# Side-chain substitutions in a nanobody against a CAP-Gly domain-containing protein

A glutamate on one strand of the target, an animal CAP-Gly domain-containing protein, stood out at the modelled site, where the nanobody's CDR2 met it with both backbone and side-chain hydrogen bonds. Nearby lay exposed hydrophobic residues and an acidic tail.

Target sequence: MGKYNPEEAARREAEKKREEEEEENAVKKIAVNDRCLVSVPGQPVRKGQVMYVGKTEFKPGWWVGIKYDEPMGKNDGTVAGKQYFSCAPKYGGFVKPIHVEVGDFPEDDDLGLDDEL

Starting nanobody: QVQLQESGGGLVQAGGSLRLSCAASGRTSSIAIVGWFRQAPGKEREFVATIFLKSGSSYYTDSVKGRFTISRDNAKNTVYLQMNSLKPDDTAVYYCAALDYGKVRGRSLEESDYWGQGTQVTVSS

All structures and outcomes were computed rather than measured, with each change judged by a prediction of the interface. Residues were numbered sequentially along each chain, not by an antibody scheme. Each round altered the binder in the best design so far, the incumbent.

Initially, binder Phe52, Lys54 and Ser55 gathered around target Glu101, while binder Tyr59 lay against target Pro41, Ile98 and His99. CDR3 reached target Val45, Glu70 and Phe105.

## Round 1: Ile33Arg and Tyr59Met

Ile33Arg in CDR1 with Tyr59Met in CDR2 underperformed severely in silico. Ile33 had rested on target Leu37 and Val45, and Tyr59 on target Pro41, Ile98 and His99, but the variant could not be placed reliably. Either a charge on a hydrophobic patch or the missing ring could have been responsible.

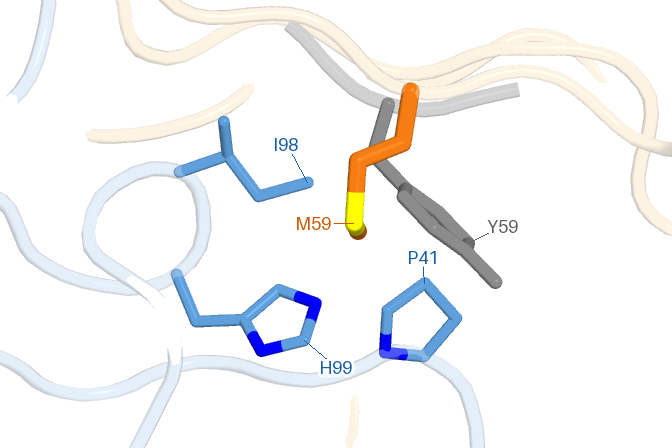
Tyr59Met beside target Pro41, Ile98 and His99, with the old side chain gray, the new one orange and the target's residues blue. Throughout, dashed lines are the polar contacts of just the one model drawn; some don't hold up in repeat predictions, and the text doesn't count them.

## Round 2: Ile33Leu and Ser57Asn

The calculation was indifferent to Ile33Leu with Ser57Asn, and the incumbent stood. Leu33 gave up the isoleucine's packing and only grazed target Ser39. In CDR2, Asn57 traded target Ile98 for Ala26 and hydrogen bonds to target Lys29 and the Val100 backbone. Gains and losses may have cancelled.

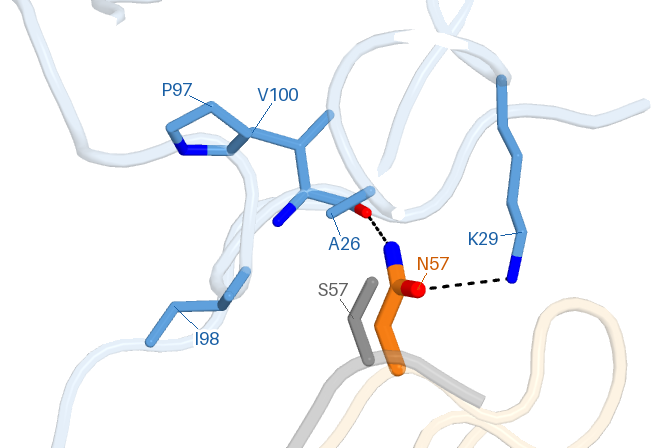
Ser57Asn with target Ala26, Lys29, Ile98 and Val100.

## Round 3: Phe52Tyr and Ser55Trp

Phe52Tyr and Ser55Trp, both in CDR2, were strongly disfavored by the calculation. Phe52 had covered target Ser39, His99, Val100 and Glu101, while Ser55 hydrogen-bonded to target Lys29 and Glu101. No dependable complex emerged, perhaps because this closely fitted region could not take the added bulk.

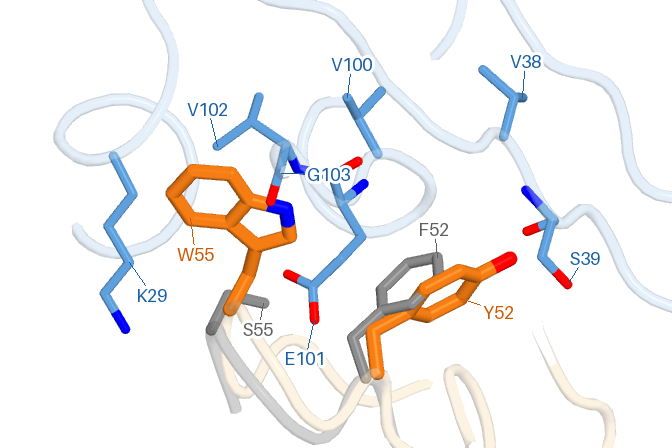
Phe52Tyr and Ser55Trp laid onto the earlier design's pose, near target Lys29, Ser39, Val100 and Glu101.

## Round 4: Val104Tyr and Gly106Tyr

Val104Tyr with Gly106Tyr in CDR3 ran level with the incumbent in silico. Position 104 lost target Val45 and found no lasting partner. Tyr106, replacing a glycine that skimmed target Pro44 and Val45, reached target Met72 and hydrogen-bonded to Glu70, possibly compensating.

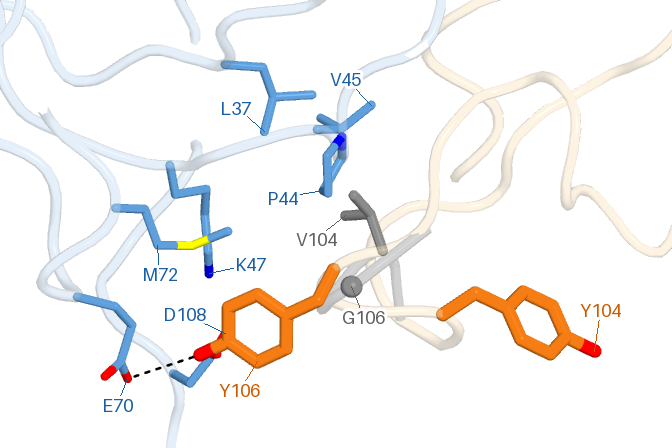
Val104Tyr and Gly106Tyr with target Pro44, Val45, Glu70 and Met72.

## Round 5: Arg105Met

Arg105Met in CDR3 underperformed in silico. The arginine had formed a salt bridge with target Glu70, whereas the uncharged methionine held no stable contact. Losing that pairing without a replacement probably explained the decline.

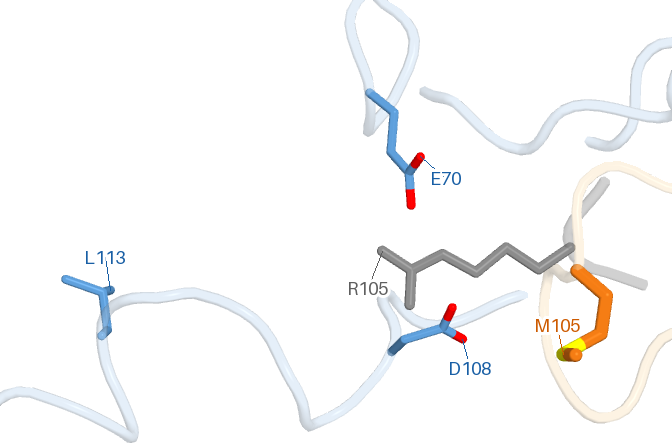
Arg105Met with target Glu70, Asp108 and Leu113.

## Round 6: Lys103Arg

Lys103Arg left the calculated outcome essentially unchanged and was not kept. Neither side chain engaged the target consistently, so exchanging one positive group for another at this CDR3 position apparently mattered little.

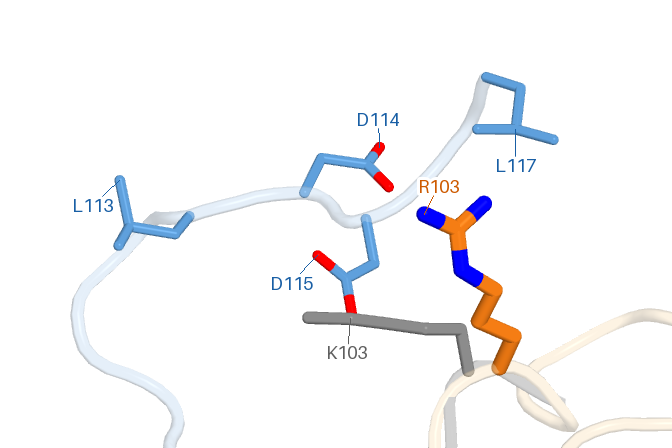
Lys103Arg near target Leu113, Asp114, Asp115 and Leu117.

## Round 7: Gly102Leu and Val104Lys

With Gly102Leu and Val104Lys in CDR3, the design outperformed the incumbent in silico and replaced it. Position 104 left target Val45 for the tail, where the lysine lay against target Asp108 and Asp115 and hydrogen-bonded to the Asp109 backbone. Leu102 brushed target Asp108, where glycine had made no lasting contact. A positive side chain plausibly suited this acidic stretch, although neither substitution was tested alone.

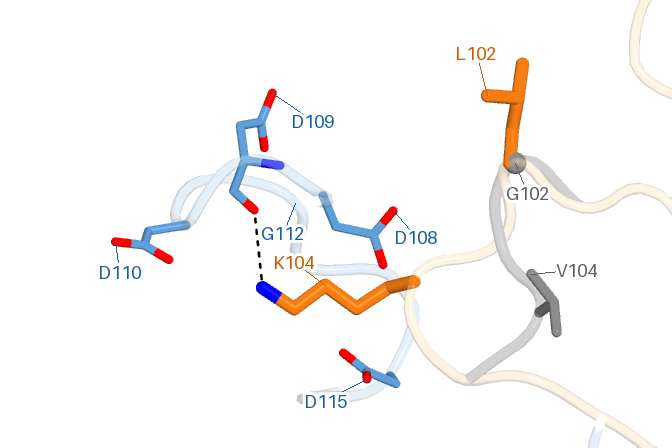
Gly102Leu and Val104Lys with target Asp108, Asp109 and Asp115, the old binder laid onto the new pose.

## Round 8: Gly106Ala and Arg107Gln

Gly106Ala with Arg107Gln in CDR3 was neither favored nor disfavored, and the incumbent remained. Like glycine, Ala106 made only glancing contact, around target Pro44 and Val45. Gln107 preserved the arginine's backbone hydrogen bond to target Val45, an interaction that needs no particular side chain.

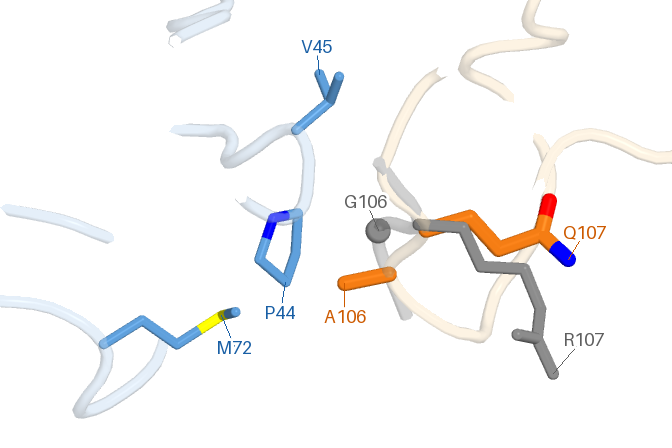
Gly106Ala and Arg107Gln with target Pro44, Val45 and Met72.

## Round 9: Ser55Asn

The calculation heavily disfavored Ser55Asn. The asparagine retained the serine's hydrogen bonds to target Lys29 and Glu101 and added one to the target Val100 backbone, while binder Lys104 lost target Asp115. These contacts did not account for so large a fall, though the position may require a small residue.

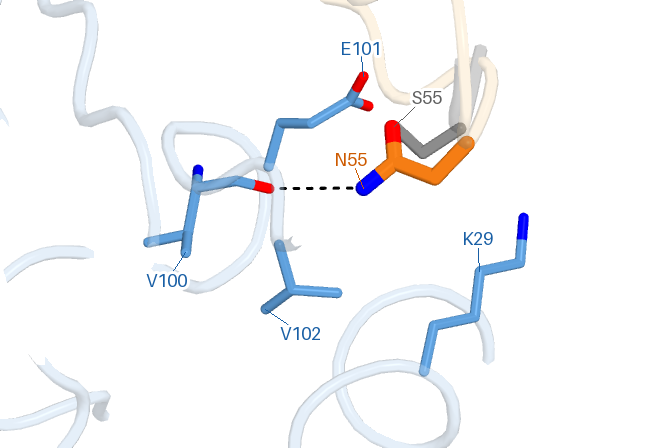
Ser55Asn with target Lys29, Val100 and Glu101.

## Round 10: Lys54Gly and Arg105Ser

Lys54Gly in CDR2 with Arg105Ser was favored by the calculation and became the incumbent. Gly54 kept the backbone hydrogen bond to target Glu101. Arg105 no longer bridged to target Glu70 by this stage and merely lay against Asp115; serine instead hydrogen-bonded to target Asp108 through both backbone and hydroxyl.

Binder Tyr101 also gained a backbone hydrogen bond to target Lys47, and binder Gly106 one to target Val45. Closer seating of CDR3 may have helped, but the two substitutions could not be separated.

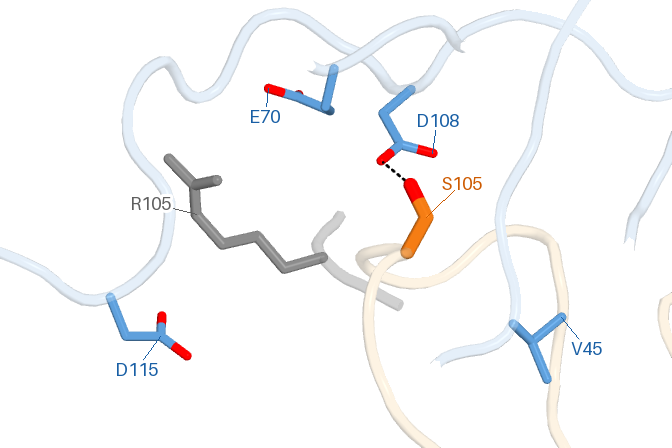
Arg105Ser with target Val45, Glu70, Asp108 and Asp115.

## Round 11: Tyr101Arg

Tyr101Arg in CDR3 matched the incumbent in silico without displacing it. The arginine kept the backbone bond to target Lys47 and contact with target Phe105, but exchanged packing on target Leu37 and Lys47 for a salt bridge to Asp104. Charge pairing seemed to compensate for the ring and no more.

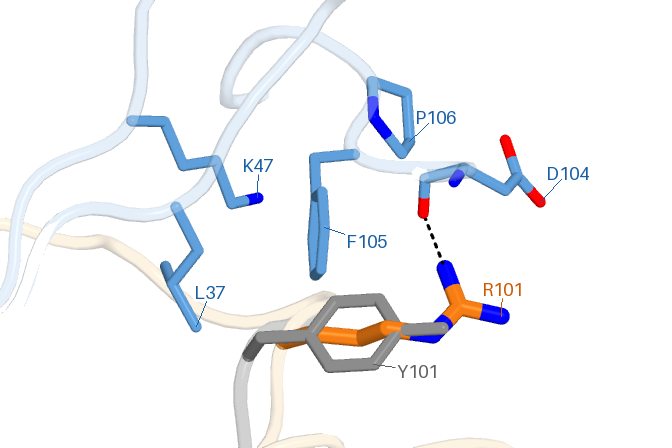
Tyr101Arg with target Leu37, Lys47, Asp104 and Phe105.

## Round 12: Phe52Asn and Arg107Asn

Phe52Asn combined with Arg107Asn underperformed by a wide margin in silico. No trustworthy arrangement was predicted, leaving the fate of Arg107's bond to target Val45 unknown. Since position 107 had tolerated glutamine, removing the Phe52 ring from target Ser39, His99, Val100 and Glu101 was the likelier cause, though unproven.

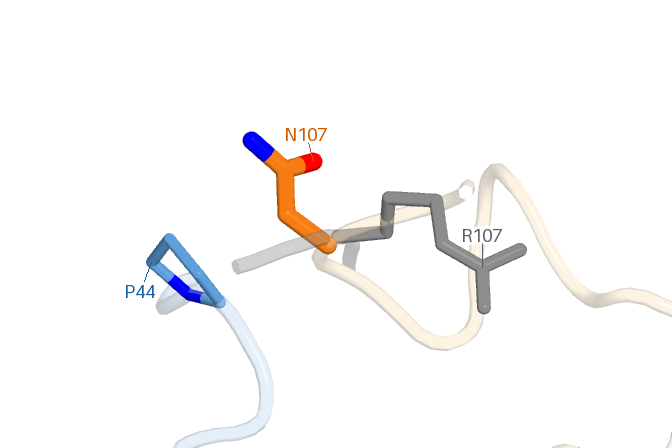
Arg107Asn laid onto the earlier design's pose, beside target Pro44.

## Round 13: Ser58Gly

Ser58Gly in CDR2 outperformed the incumbent in silico and was carried forward. Both residues scarcely reached target Ile98, but neighboring binder Tyr59 now also packed against target Val40. The benefit was probably indirect, with a more flexible backbone letting that ring settle.

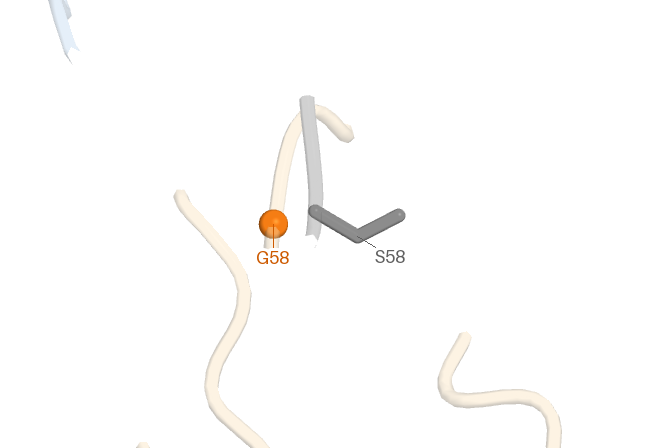
Ser58Gly, with no target residue close enough to be drawn.

## Round 14: Ala32Met

Ala32Met in CDR1 was sharply disfavored by the calculation. Methionine touched target Phe105 as alanine had, but binder Phe52 lost target Leu37, binder Leu102 lost target Pro106, and binder Ser105 lost its backbone bond to target Asp108. The longer side chain may have wedged the surfaces apart.

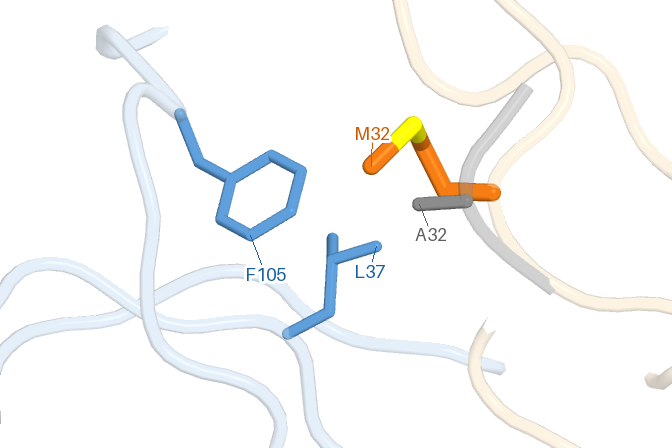
Ala32Met with target Leu37 and Phe105.

## Round 15: Tyr59Glu and Ser108Gln

The variant carrying Tyr59Glu and, in CDR3, Ser108Gln underperformed in silico. Glu59 still met target Pro41 and His99 but lost the tyrosine's hydrogen bond to target Ser39 and its packing on Ser39 and Val40. Gln108 pressed against target Pro44, which serine had only skirted. A carboxylate was probably a poor replacement for the ring, though its effect was not isolated.

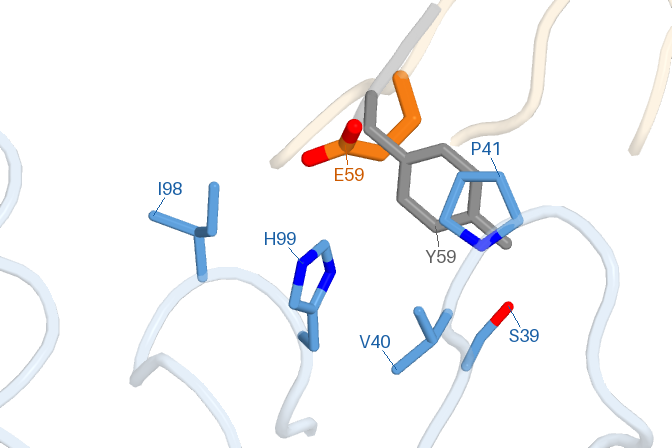
Tyr59Glu with target Ser39, Val40, Pro41 and His99.

## Round 16: Gly106Val

Gly106Val fell far behind the incumbent in silico. Valine packed on target Pro44 and Met72 but forfeited the glycine's backbone hydrogen bond to target Val45, and binder Ser55 lost its bond to target Lys29. Tyrosine and alanine had been tolerated in paired substitutions before the glycine's bond formed, so the cost may have reflected the reseated loop or valine's restrictive branching.

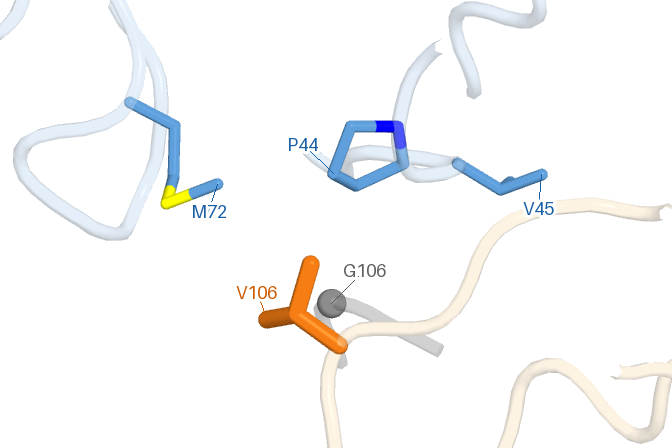
Gly106Val with target Pro44, Val45 and Met72.

## Round 17: Gly58Tyr and Tyr101Arg

The calculation disfavored Gly58Tyr together with Tyr101Arg. Arg101 again formed a salt bridge with target Asp104, while Tyr58 found no stable partner and binder Tyr59 lost target Val40. Because Tyr101Arg alone had been neutral in an earlier incumbent, the loss of glycine at position 58 was the more probable cause.

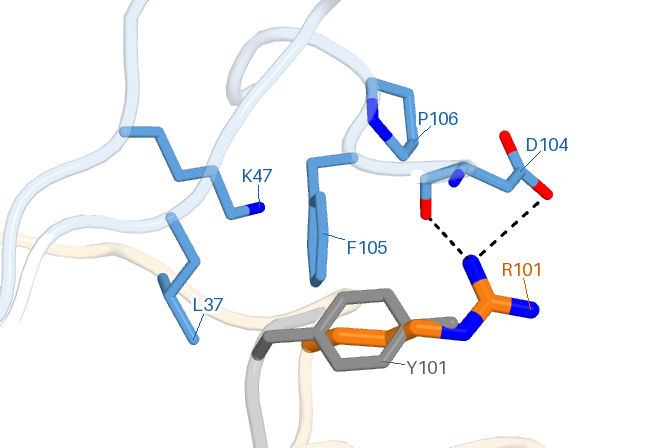
Tyr101Arg with target Leu37, Lys47, Asp104 and Phe105.

## The final design

The best design, from round 13, carried Lys54Gly, Ser58Gly, Gly102Leu, Val104Lys and Arg105Ser. It far outperformed the starting nanobody in silico, and its interface was predicted with confidence.

Final sequence: QVQLQESGGGLVQAGGSLRLSCAASGRTSSIAIVGWFRQAPGKEREFVATIFLGSGSGYYTDSVKGRFTISRDNAKNTVYLQMNSLKPDDTAVYYCAALDYLKKSGRSLEESDYWGQGTQVTVSS

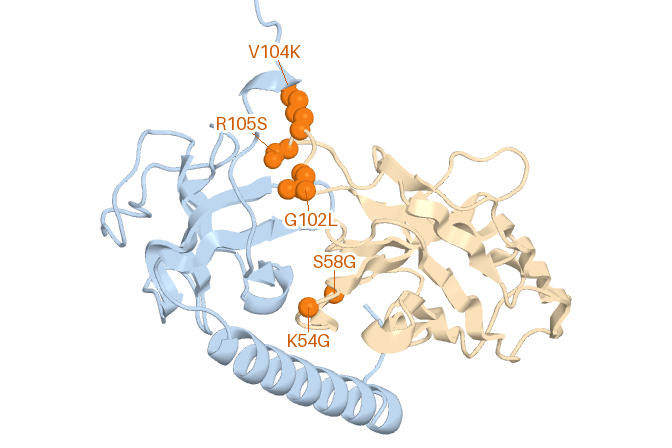
The whole final complex, with the target pale blue, the binder pale orange and the side chains that differ from the start as orange spheres.

## What the predictions favored at this site

In CDR2, the predictions favored Phe52 across the target surface from Leu37 to Glu101, and Tyr59 against target Ser39, Val40, Pro41 and His99. Small residues accompanied these rings: Gly54 and Ser55 hydrogen-bonded to target Glu101, and Gly58 apparently provided flexibility. In CDR1, compact Ala32 suited target Phe105.

In CDR3, binder Leu99 and Leu109 supplied hydrophobic packing on target Val45, and binder Leu102 on target Pro106. The backbones of binder Gly106 and Arg107 paired with target Val45, and binder Ser105 offered a short polar partner for target Asp108. Binder position 101 accepted tyrosine or arginine. Lys104 arrived with an improvement, but its contacts with the acidic tail did not persist.

The predictions argued against larger residues at binder positions 32, 55 and 58, valine at 106, and variants that replaced Phe52 or Tyr59, although those rings were only changed alongside other substitutions. Overall, they favored aromatic packing and close backbone hydrogen bonding, with small residues leaving room for both.